A nanobody against dihydroneopterin aldolase

A glutamate near the end of a helix, beside a stretch of alanine and valine, marks this site on dihydroneopterin aldolase from Oceanospirillales, an enzyme of folate synthesis. All structures and outcomes here are model predictions, not experimental results.

Target sequence: MTPGHDSRDRIVIRNLQVPTLIGVYDFEREALQTLRMDLTLYTDIRAAGRSDDLADTLNYAAIAEAVVAFGAEARYELLEAFAEALCAELLVRFTADRLDMVLYKDGCIPGARGAELHLTRHRGGQADDRTEN

Starting nanobody: EVQLQASGGGLVQAGGSLRLSCAASGSGYAAASMAWYRQSPGKERELVAKSRFTSTEYADSVKGRFTISNDAAKNTVDLQMNSLKPEDTAVYYCNAFLVSLSGGTYVFTDVWGQGTQVTVSS

Predicted complex (target, then binder):
Amino acid sequence: MTPGHDSRDRIVIRNLQVPTLIGVYDFEREALQTLRMDLTLYTDIRAAGRSDDLADTLNYAAIAEAVVAFGAEARYELLEAFAEALCAELLVRFTADRLDMVLYKDGCIPGARGAELHLTRHRGGQADDRTEN
Amino acid sequence: EVQLQASGGGLVQAGGSLRLSCAASGSGYAAASMAWYRQSPGKERELVAKSRFTSTEYADSVKGRFTISNDAAKNTVDLQMNSLKPEDTAVYYCNAFLVSLSGGTYVFTDVWGQGTQVTVSS
Repeated sequence: MTPGHDSRDRIVIRNLQVPTLIGVYDFEREALQTLRMDLTLYTDIRAAGRSDDLADTLNYAAIAEAVVAFGAEARYELLEAFAEALCAELLVRFTADRLDMVLYKDGCIPGARGAELHLTRHRGGQADDRTEN
Repeated sequence: EVQLQASGGGLVQAGGSLRLSCAASGSGYAAASMAWYRQSPGKERELVAKSRFTSTEYADSVKGRFTISNDAAKNTVDLQMNSLKPEDTAVYYCNAFLVSLSGGTYVFTDVWGQGTQVTVSS
């Protein structure tokens, strides 16, 4: 942990449109649907705040491109599986400490706006003090 | 305009090794996948190996002998080919599926390299 870091520093990308193959029904397997996504990436912003240099911060344009690229090749049935795989890839590729994701599948329930999934994932593995076998 | 430049082909004896490299030119895009295909005379082009962020896929005929690796920072993909057989003789093609932002819209592009000849002598 960097001294003096405020753990609530974060970058938010809202309402990102992510075309992907998602769902279990035959019609869902035959055409892309567009998920909407809110991403919150927790990261220390102090270096970028001092330097005014893009190299010192999360490049949110690059993150959005990576998310869209991930969706373009993804073929998951469940929102949960999509979200798990995407979070893992983003945390490996970018320097965020924690990622919050809200994923919206609009129009998938008659009479409702849609379904949404909320999750939080942290960089790397947490220390595991269970015994090795 | 994005172009793929493949290199590293050549002539090698059976049992030998080669490393193919492919670089995507330019910037301002993300690779959804990068892959190697091959085509022998009289046959259709076939997938050899494909790399996404954390997953890879190999043709059965090359599993355990070939390794795909990718450097997302440089937009390059390499294919390490070990224990080469005469059956591996083919033109090898690099492929990339790219995403870029253009005028507020994400654009998807499927790009192919020119190919590089690999010849494995018995």

Numbering is sequential along each chain, with no antibody scheme. The glutamate is target Glu73, initially met by binder Ser33, Arg52 and Phe97. The binder's CDR3 lies over target Val68, and its CDR2 reaches target Glu89 and Arg93. Each step edits the incumbent, the best binder so far.

Step 1 makes p.Phe97Lys in CDR3, which is predicted to outperform the starting design. The phenylalanine rests against target Glu73, whereas the lysine only grazes it. Binder Ser33 loses its hydrogen bond to that glutamate, and binder Arg52 comes near the like-charged target Arg75. These contacts do not explain the gain, though a positive charge near the glutamate may help. The edit is kept.

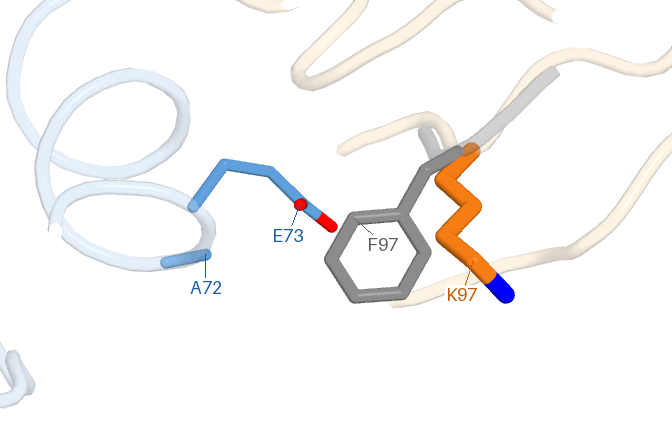
Close-up of p.Phe97Lys, with the old side chain gray, the new one orange, and target Ala72 and Glu73 blue. Here and below, any dashes link polar atoms that lie close in one sampled model; the text counts only contacts that most of the models share.

In step 2, p.Phe53Lys in CDR2 seems to hurt predicted binding badly. The ring lies against target Ala69, Phe70, Glu89 and Arg93; with lysine, the binder cannot be placed reliably. A flexible, charged chain probably cannot replace that broad nonpolar face. The incumbent stays.

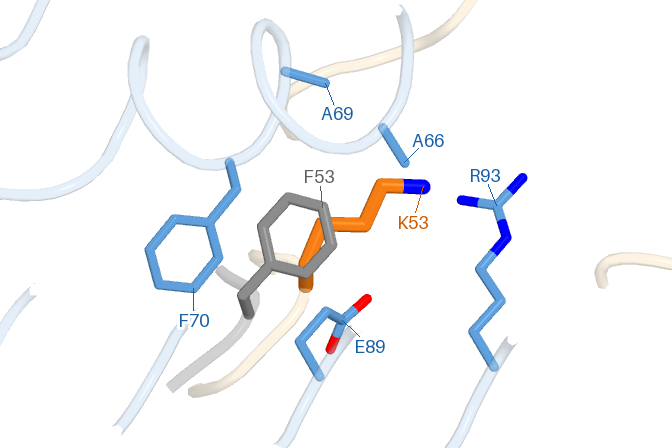
The site of p.Phe53Lys, with target Ala69, Phe70, Glu89 and Arg93.

Step 3 pairs p.Thr54Val with p.Leu101Phe, making modelled binding weaker. Valine lacks the hydroxyl of threonine and trades a hydrogen bond to target Tyr76 for packing against target Phe70 and Glu89. Binder position 101 loses its backbone hydrogen bond to target Glu65, while binder Phe53 gains contact with target Ala66. Either lost bond could account for the decline, and both edits are dropped.

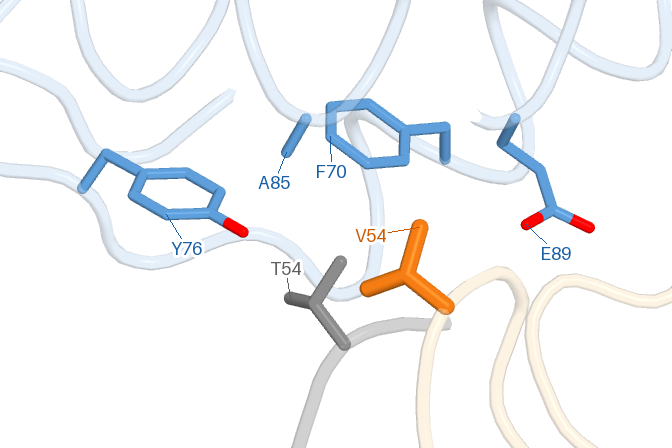
The p.Thr54Val edit among target Phe70, Tyr76, Ala85 and Glu89.

With p.Thr54Ser and p.Ser100Arg in place at step 4, expected binding is weaker than the incumbent's. Serine preserves the hydrogen bond to target Tyr76, and binder position 100 only brushes target Glu65 before and after. The contacts leave the loss unexplained, and neither edit is kept.

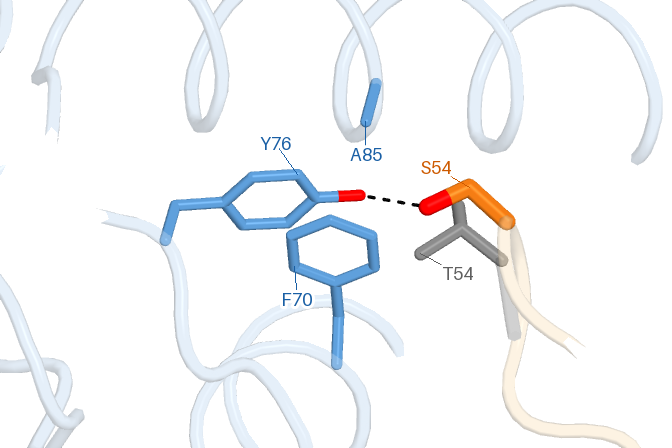
The p.Thr54Ser edit beside target Phe70, Tyr76 and Ala85.

Step 5 makes p.Phe108Tyr in CDR3, which is computed to outperform the incumbent. Both rings sit against target Val68 and Ala72. The hydroxyl may suit a partly exposed position while the ring preserves the packing, though no new contact confirms this. The edit is carried forward.

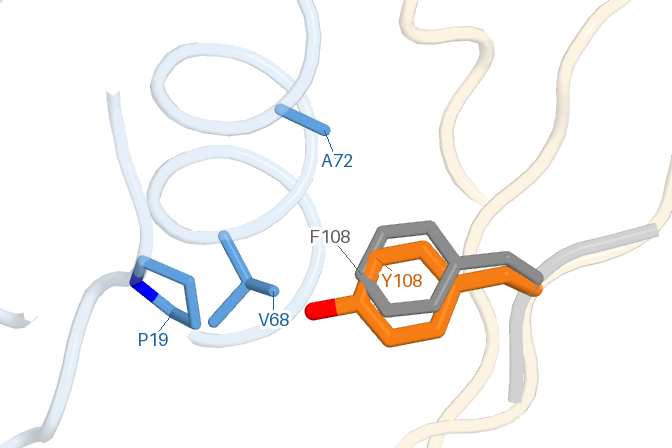
The p.Phe108Tyr edit with target Pro19, Val68 and Ala72.

In step 6, p.Tyr29Lys in CDR1 appears to hurt predicted binding severely. The tyrosine hardly reaches target Glu65, yet the variant has no dependable placement. So slight a contact cannot explain this; the ring may instead support the loop's shape. The edit is discarded.

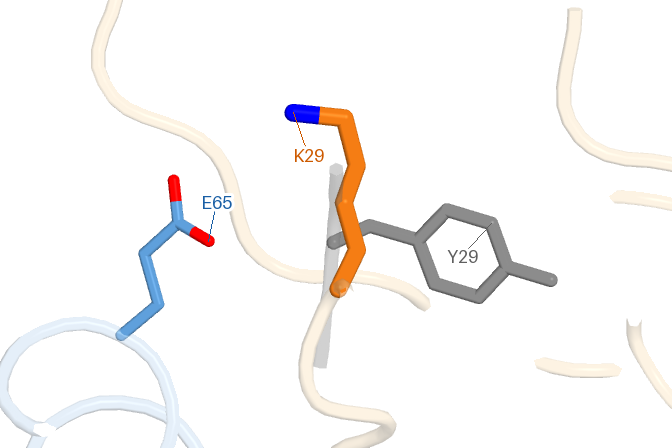
The site of p.Tyr29Lys near target Glu65.

Step 7, p.Phe53Leu, makes modelled binding far weaker. The ring's contacts with target Ala69, Phe70, Glu89 and Arg93 give way to an uncertain docking. Leucine is also nonpolar, so the size or flatness of phenylalanine probably matters. The incumbent stands.

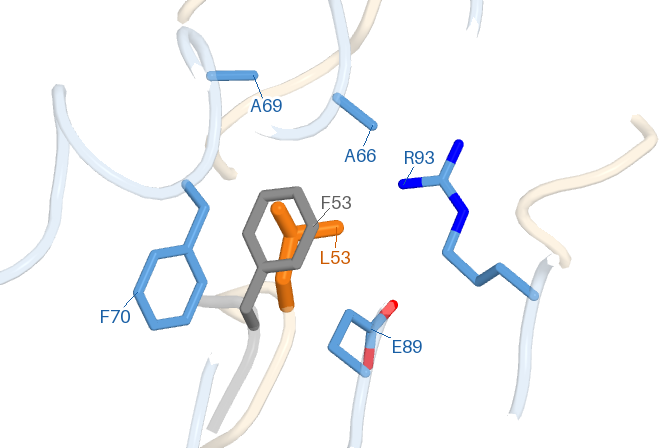
The site of p.Phe53Leu, with target Ala69, Phe70, Glu89 and Arg93.

With p.Tyr106Asn in CDR3 at step 8, predicted binding is about the same as the incumbent's. Tyrosine covers target Leu16, Ala64, Glu65 and Val68, while asparagine merely skims target Pro19 and Val68. Other residues may compensate: binder Leu101 settles against target Ala64 and Val68, and binder Tyr29 gains a backbone hydrogen bond to target Glu65. The edit is not adopted.

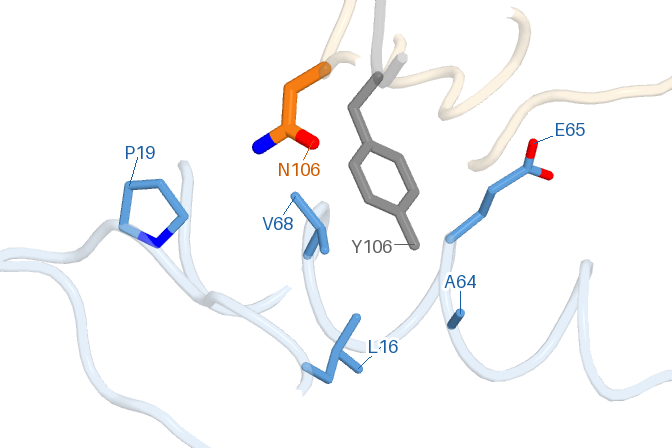
The p.Tyr106Asn edit among target Leu16, Pro19, Ala64, Glu65 and Val68.

Step 9 combines p.Arg52Tyr and p.Ser100Arg, and is predicted to underperform the incumbent by a wide margin. Binder Arg52 forms a salt bridge with target Glu73 and a hydrogen bond to its backbone, whereas binder Ser100 scarcely meets target Glu65. The variant finds no convincing position. Losing the salt bridge is a plausible cause, but the edits are not separated, and both are dropped.

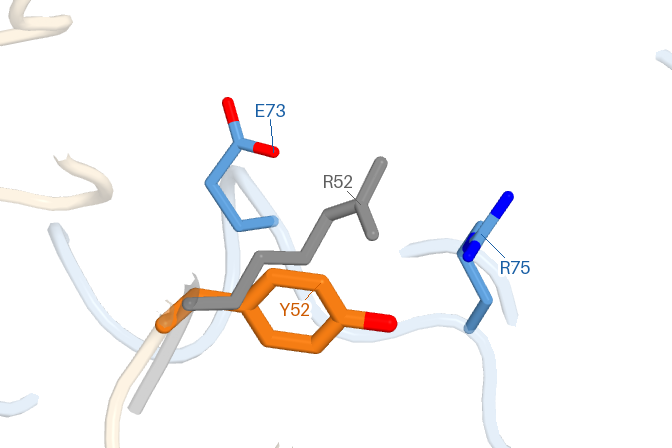
The site of p.Arg52Tyr beside target Glu73 and Arg75.

In step 10, p.Tyr108Asp seems to hurt computed binding greatly. The ring's packing against target Val68 and Ala72 disappears, and aspartate makes no lasting contact. Binder Leu101 also loses its backbone hydrogen bond to target Glu65, although binder Lys97 gains a salt bridge to target Glu73. A short acid likely suits this nonpolar patch poorly, and tyrosine stays.

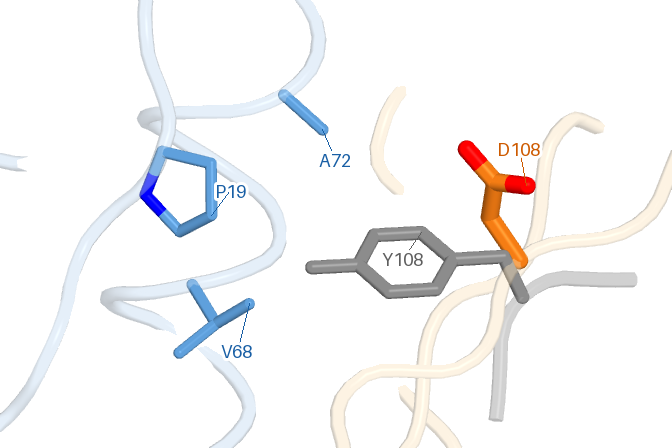
The p.Tyr108Asp edit with target Pro19, Val68 and Ala72.

Step 11 joins p.Phe53Leu to p.Tyr108Arg, making expected binding far weaker. One ring leaves the patch around target Phe70, the other leaves target Val68 and Ala72, and no reliable complex emerges. The leucine edit alone does similar damage in step 7, so little can be inferred about the arginine. Neither is kept.

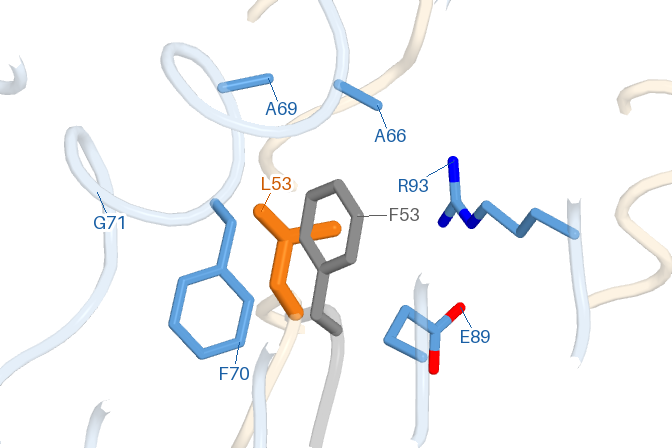
The p.Phe53Leu edit, with the variant laid onto the earlier design's pose, near target Ala69, Phe70, Glu89 and Arg93.

With p.Tyr106Leu in place at step 12, modelled binding is weaker than the incumbent's. Leucine leaves the tyrosine's patch for target Pro19 and Ala72, and the whole binder shifts. Binder Thr54 and Leu101 gain packing, but binder Ala32 loses target Ala69, and target Glu73 loses both its contact with binder Ser33 and a salt bridge with binder Lys50. The shift seems to cost more than it returns, and the edit is dropped.

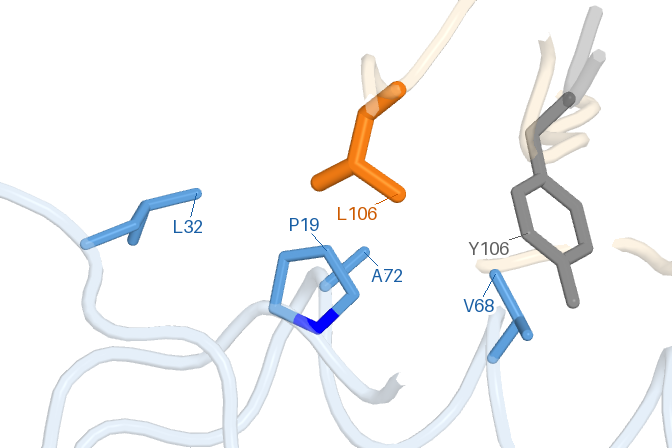
The p.Tyr106Leu edit, with the old binder laid onto the new pose, near target Pro19, Leu32, Val68 and Ala72.

Step 13 combines p.Ser102Arg and p.Tyr106Phe, and is predicted to outperform the incumbent. Phenylalanine keeps the contacts with target Leu16, Ala64, Glu65 and Val68, while binder position 102 has no stable contact in either form. Binder Leu101 gains target Ala61, and binder Tyr108 loses target Ala72. A less polar ring may suit the patch, or added positive charge may suit the acidic target, but neither edit can be credited alone. Both are carried forward.

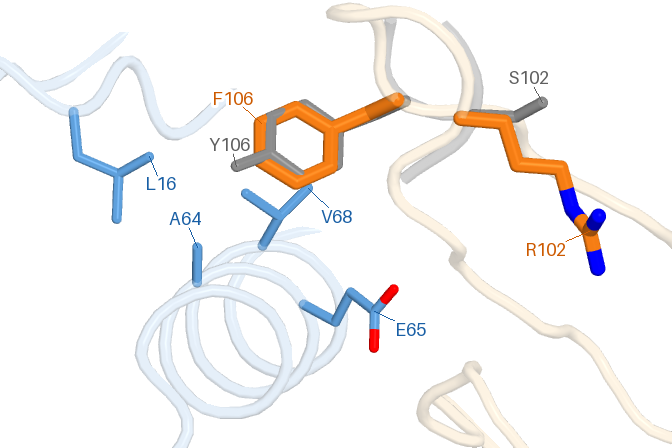
The p.Tyr106Phe and p.Ser102Arg edits, with target Leu16, Ala64, Glu65 and Val68.

In step 14, p.Tyr108Leu appears to hurt predicted binding. Tyrosine leans on target Val68, leucine holds no steady contact, and binder Leu101 lets go of target Ala61. Nonpolar character alone seems insufficient without a ring's reach. The incumbent stays.

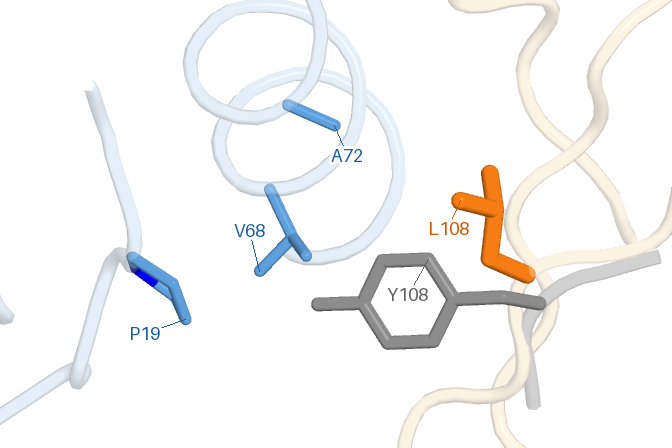
The p.Tyr108Leu edit with target Pro19, Val68 and Ala72.

Step 15 applies p.Tyr108Asp to the current incumbent, making computed binding weaker. Contact with target Val68 again vanishes with nothing in its place. The penalty is smaller than in step 10 but also suggests a preference for a ring. The edit is discarded.

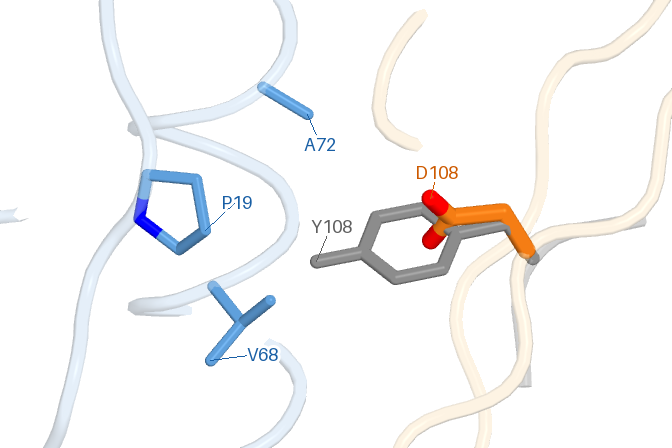
The p.Tyr108Asp edit beside target Pro19, Val68 and Ala72.

With p.Phe106Pro in place at step 16, expected binding is weaker than the incumbent's. Proline retains target Val68 but gives up target Leu16, Ala64 and Glu65. Binder Tyr108 loses target Val68, and binder Leu101 moves from target Ala61 to Ala64. New packing by binder Phe53 on target Ala66, and by the binder's own Ala72 on target Arg93, does not make up the difference. Proline covers less surface and may distort the loop, and it is not kept.

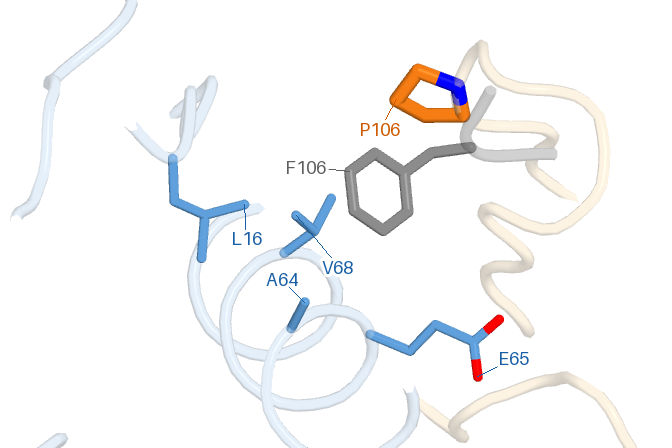
The p.Phe106Pro edit among target Leu16, Ala64, Glu65 and Val68.

Step 17 makes p.Ser33Gly in CDR1, which is predicted to underperform the incumbent. Serine sits against target Glu73, which glycine hardly reaches. Lost packing or a looser backbone could be responsible, and serine stays.

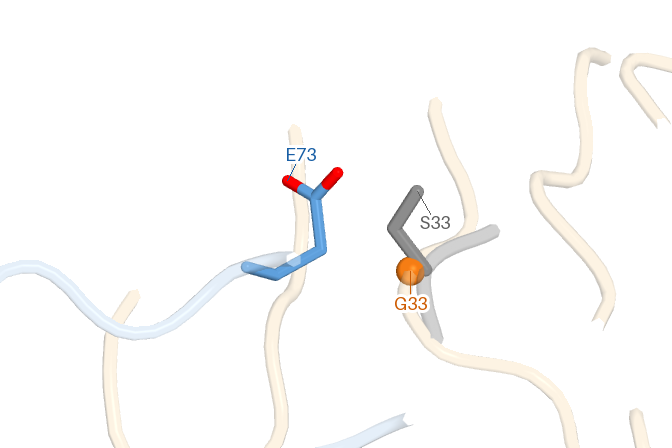
The p.Ser33Gly edit next to target Glu73.

The best design comes from step 13 and carries p.Phe97Lys, p.Ser102Arg, p.Tyr106Phe and p.Phe108Tyr. It is predicted to be far better than the start, with moderate confidence in its modelled interface.

Final sequence: EVQLQASGGGLVQAGGSLRLSCAASGSGYAAASMAWYRQSPGKERELVAKSRFTSTEYADSVKGRFTISNDAAKNTVDLQMNSLKPEDTAVYYCNAKLVSLRGGTFVYTDVWGQGTQVTVSS

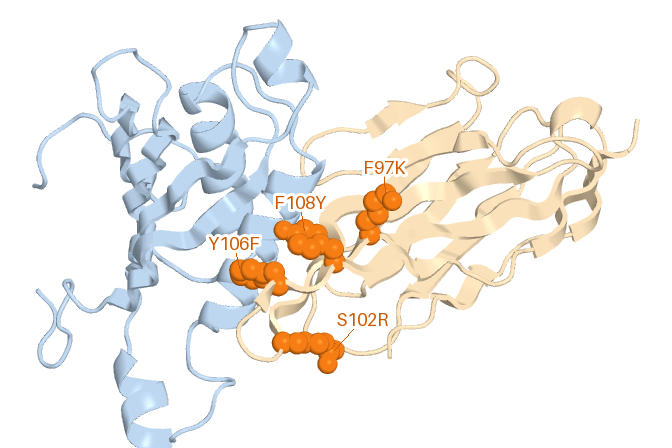
The whole final complex, with the target pale blue, the binder pale orange, and side chains that differ from the start as orange spheres.

The predictions favor a binder that lays aromatic rings along the target helix: phenylalanine at binder position 53 against target Ala69 and Phe70, and tyrosine at binder position 108 against target Val68. Binder position 106 carries phenylalanine in the best design, though a ring is not essential there, since asparagine matches tyrosine. Around target Glu73, they favor basic and small polar side chains, with binder Lys50 and Arg52 forming salt bridges, Ser33 in contact and Lys97 nearby. The hydrogen bonds from binder Thr54 to target Tyr76 and from the binder Leu101 backbone to target Glu65 appear worth preserving, although these positions, like binder Arg52, change only in paired edits.

On the binder, the predictions argue against lysine or leucine at 53, aspartate or leucine at 108, leucine or proline at 106, and glycine at 33. They also argue against lysine in place of Tyr29, however little that ring touches the target.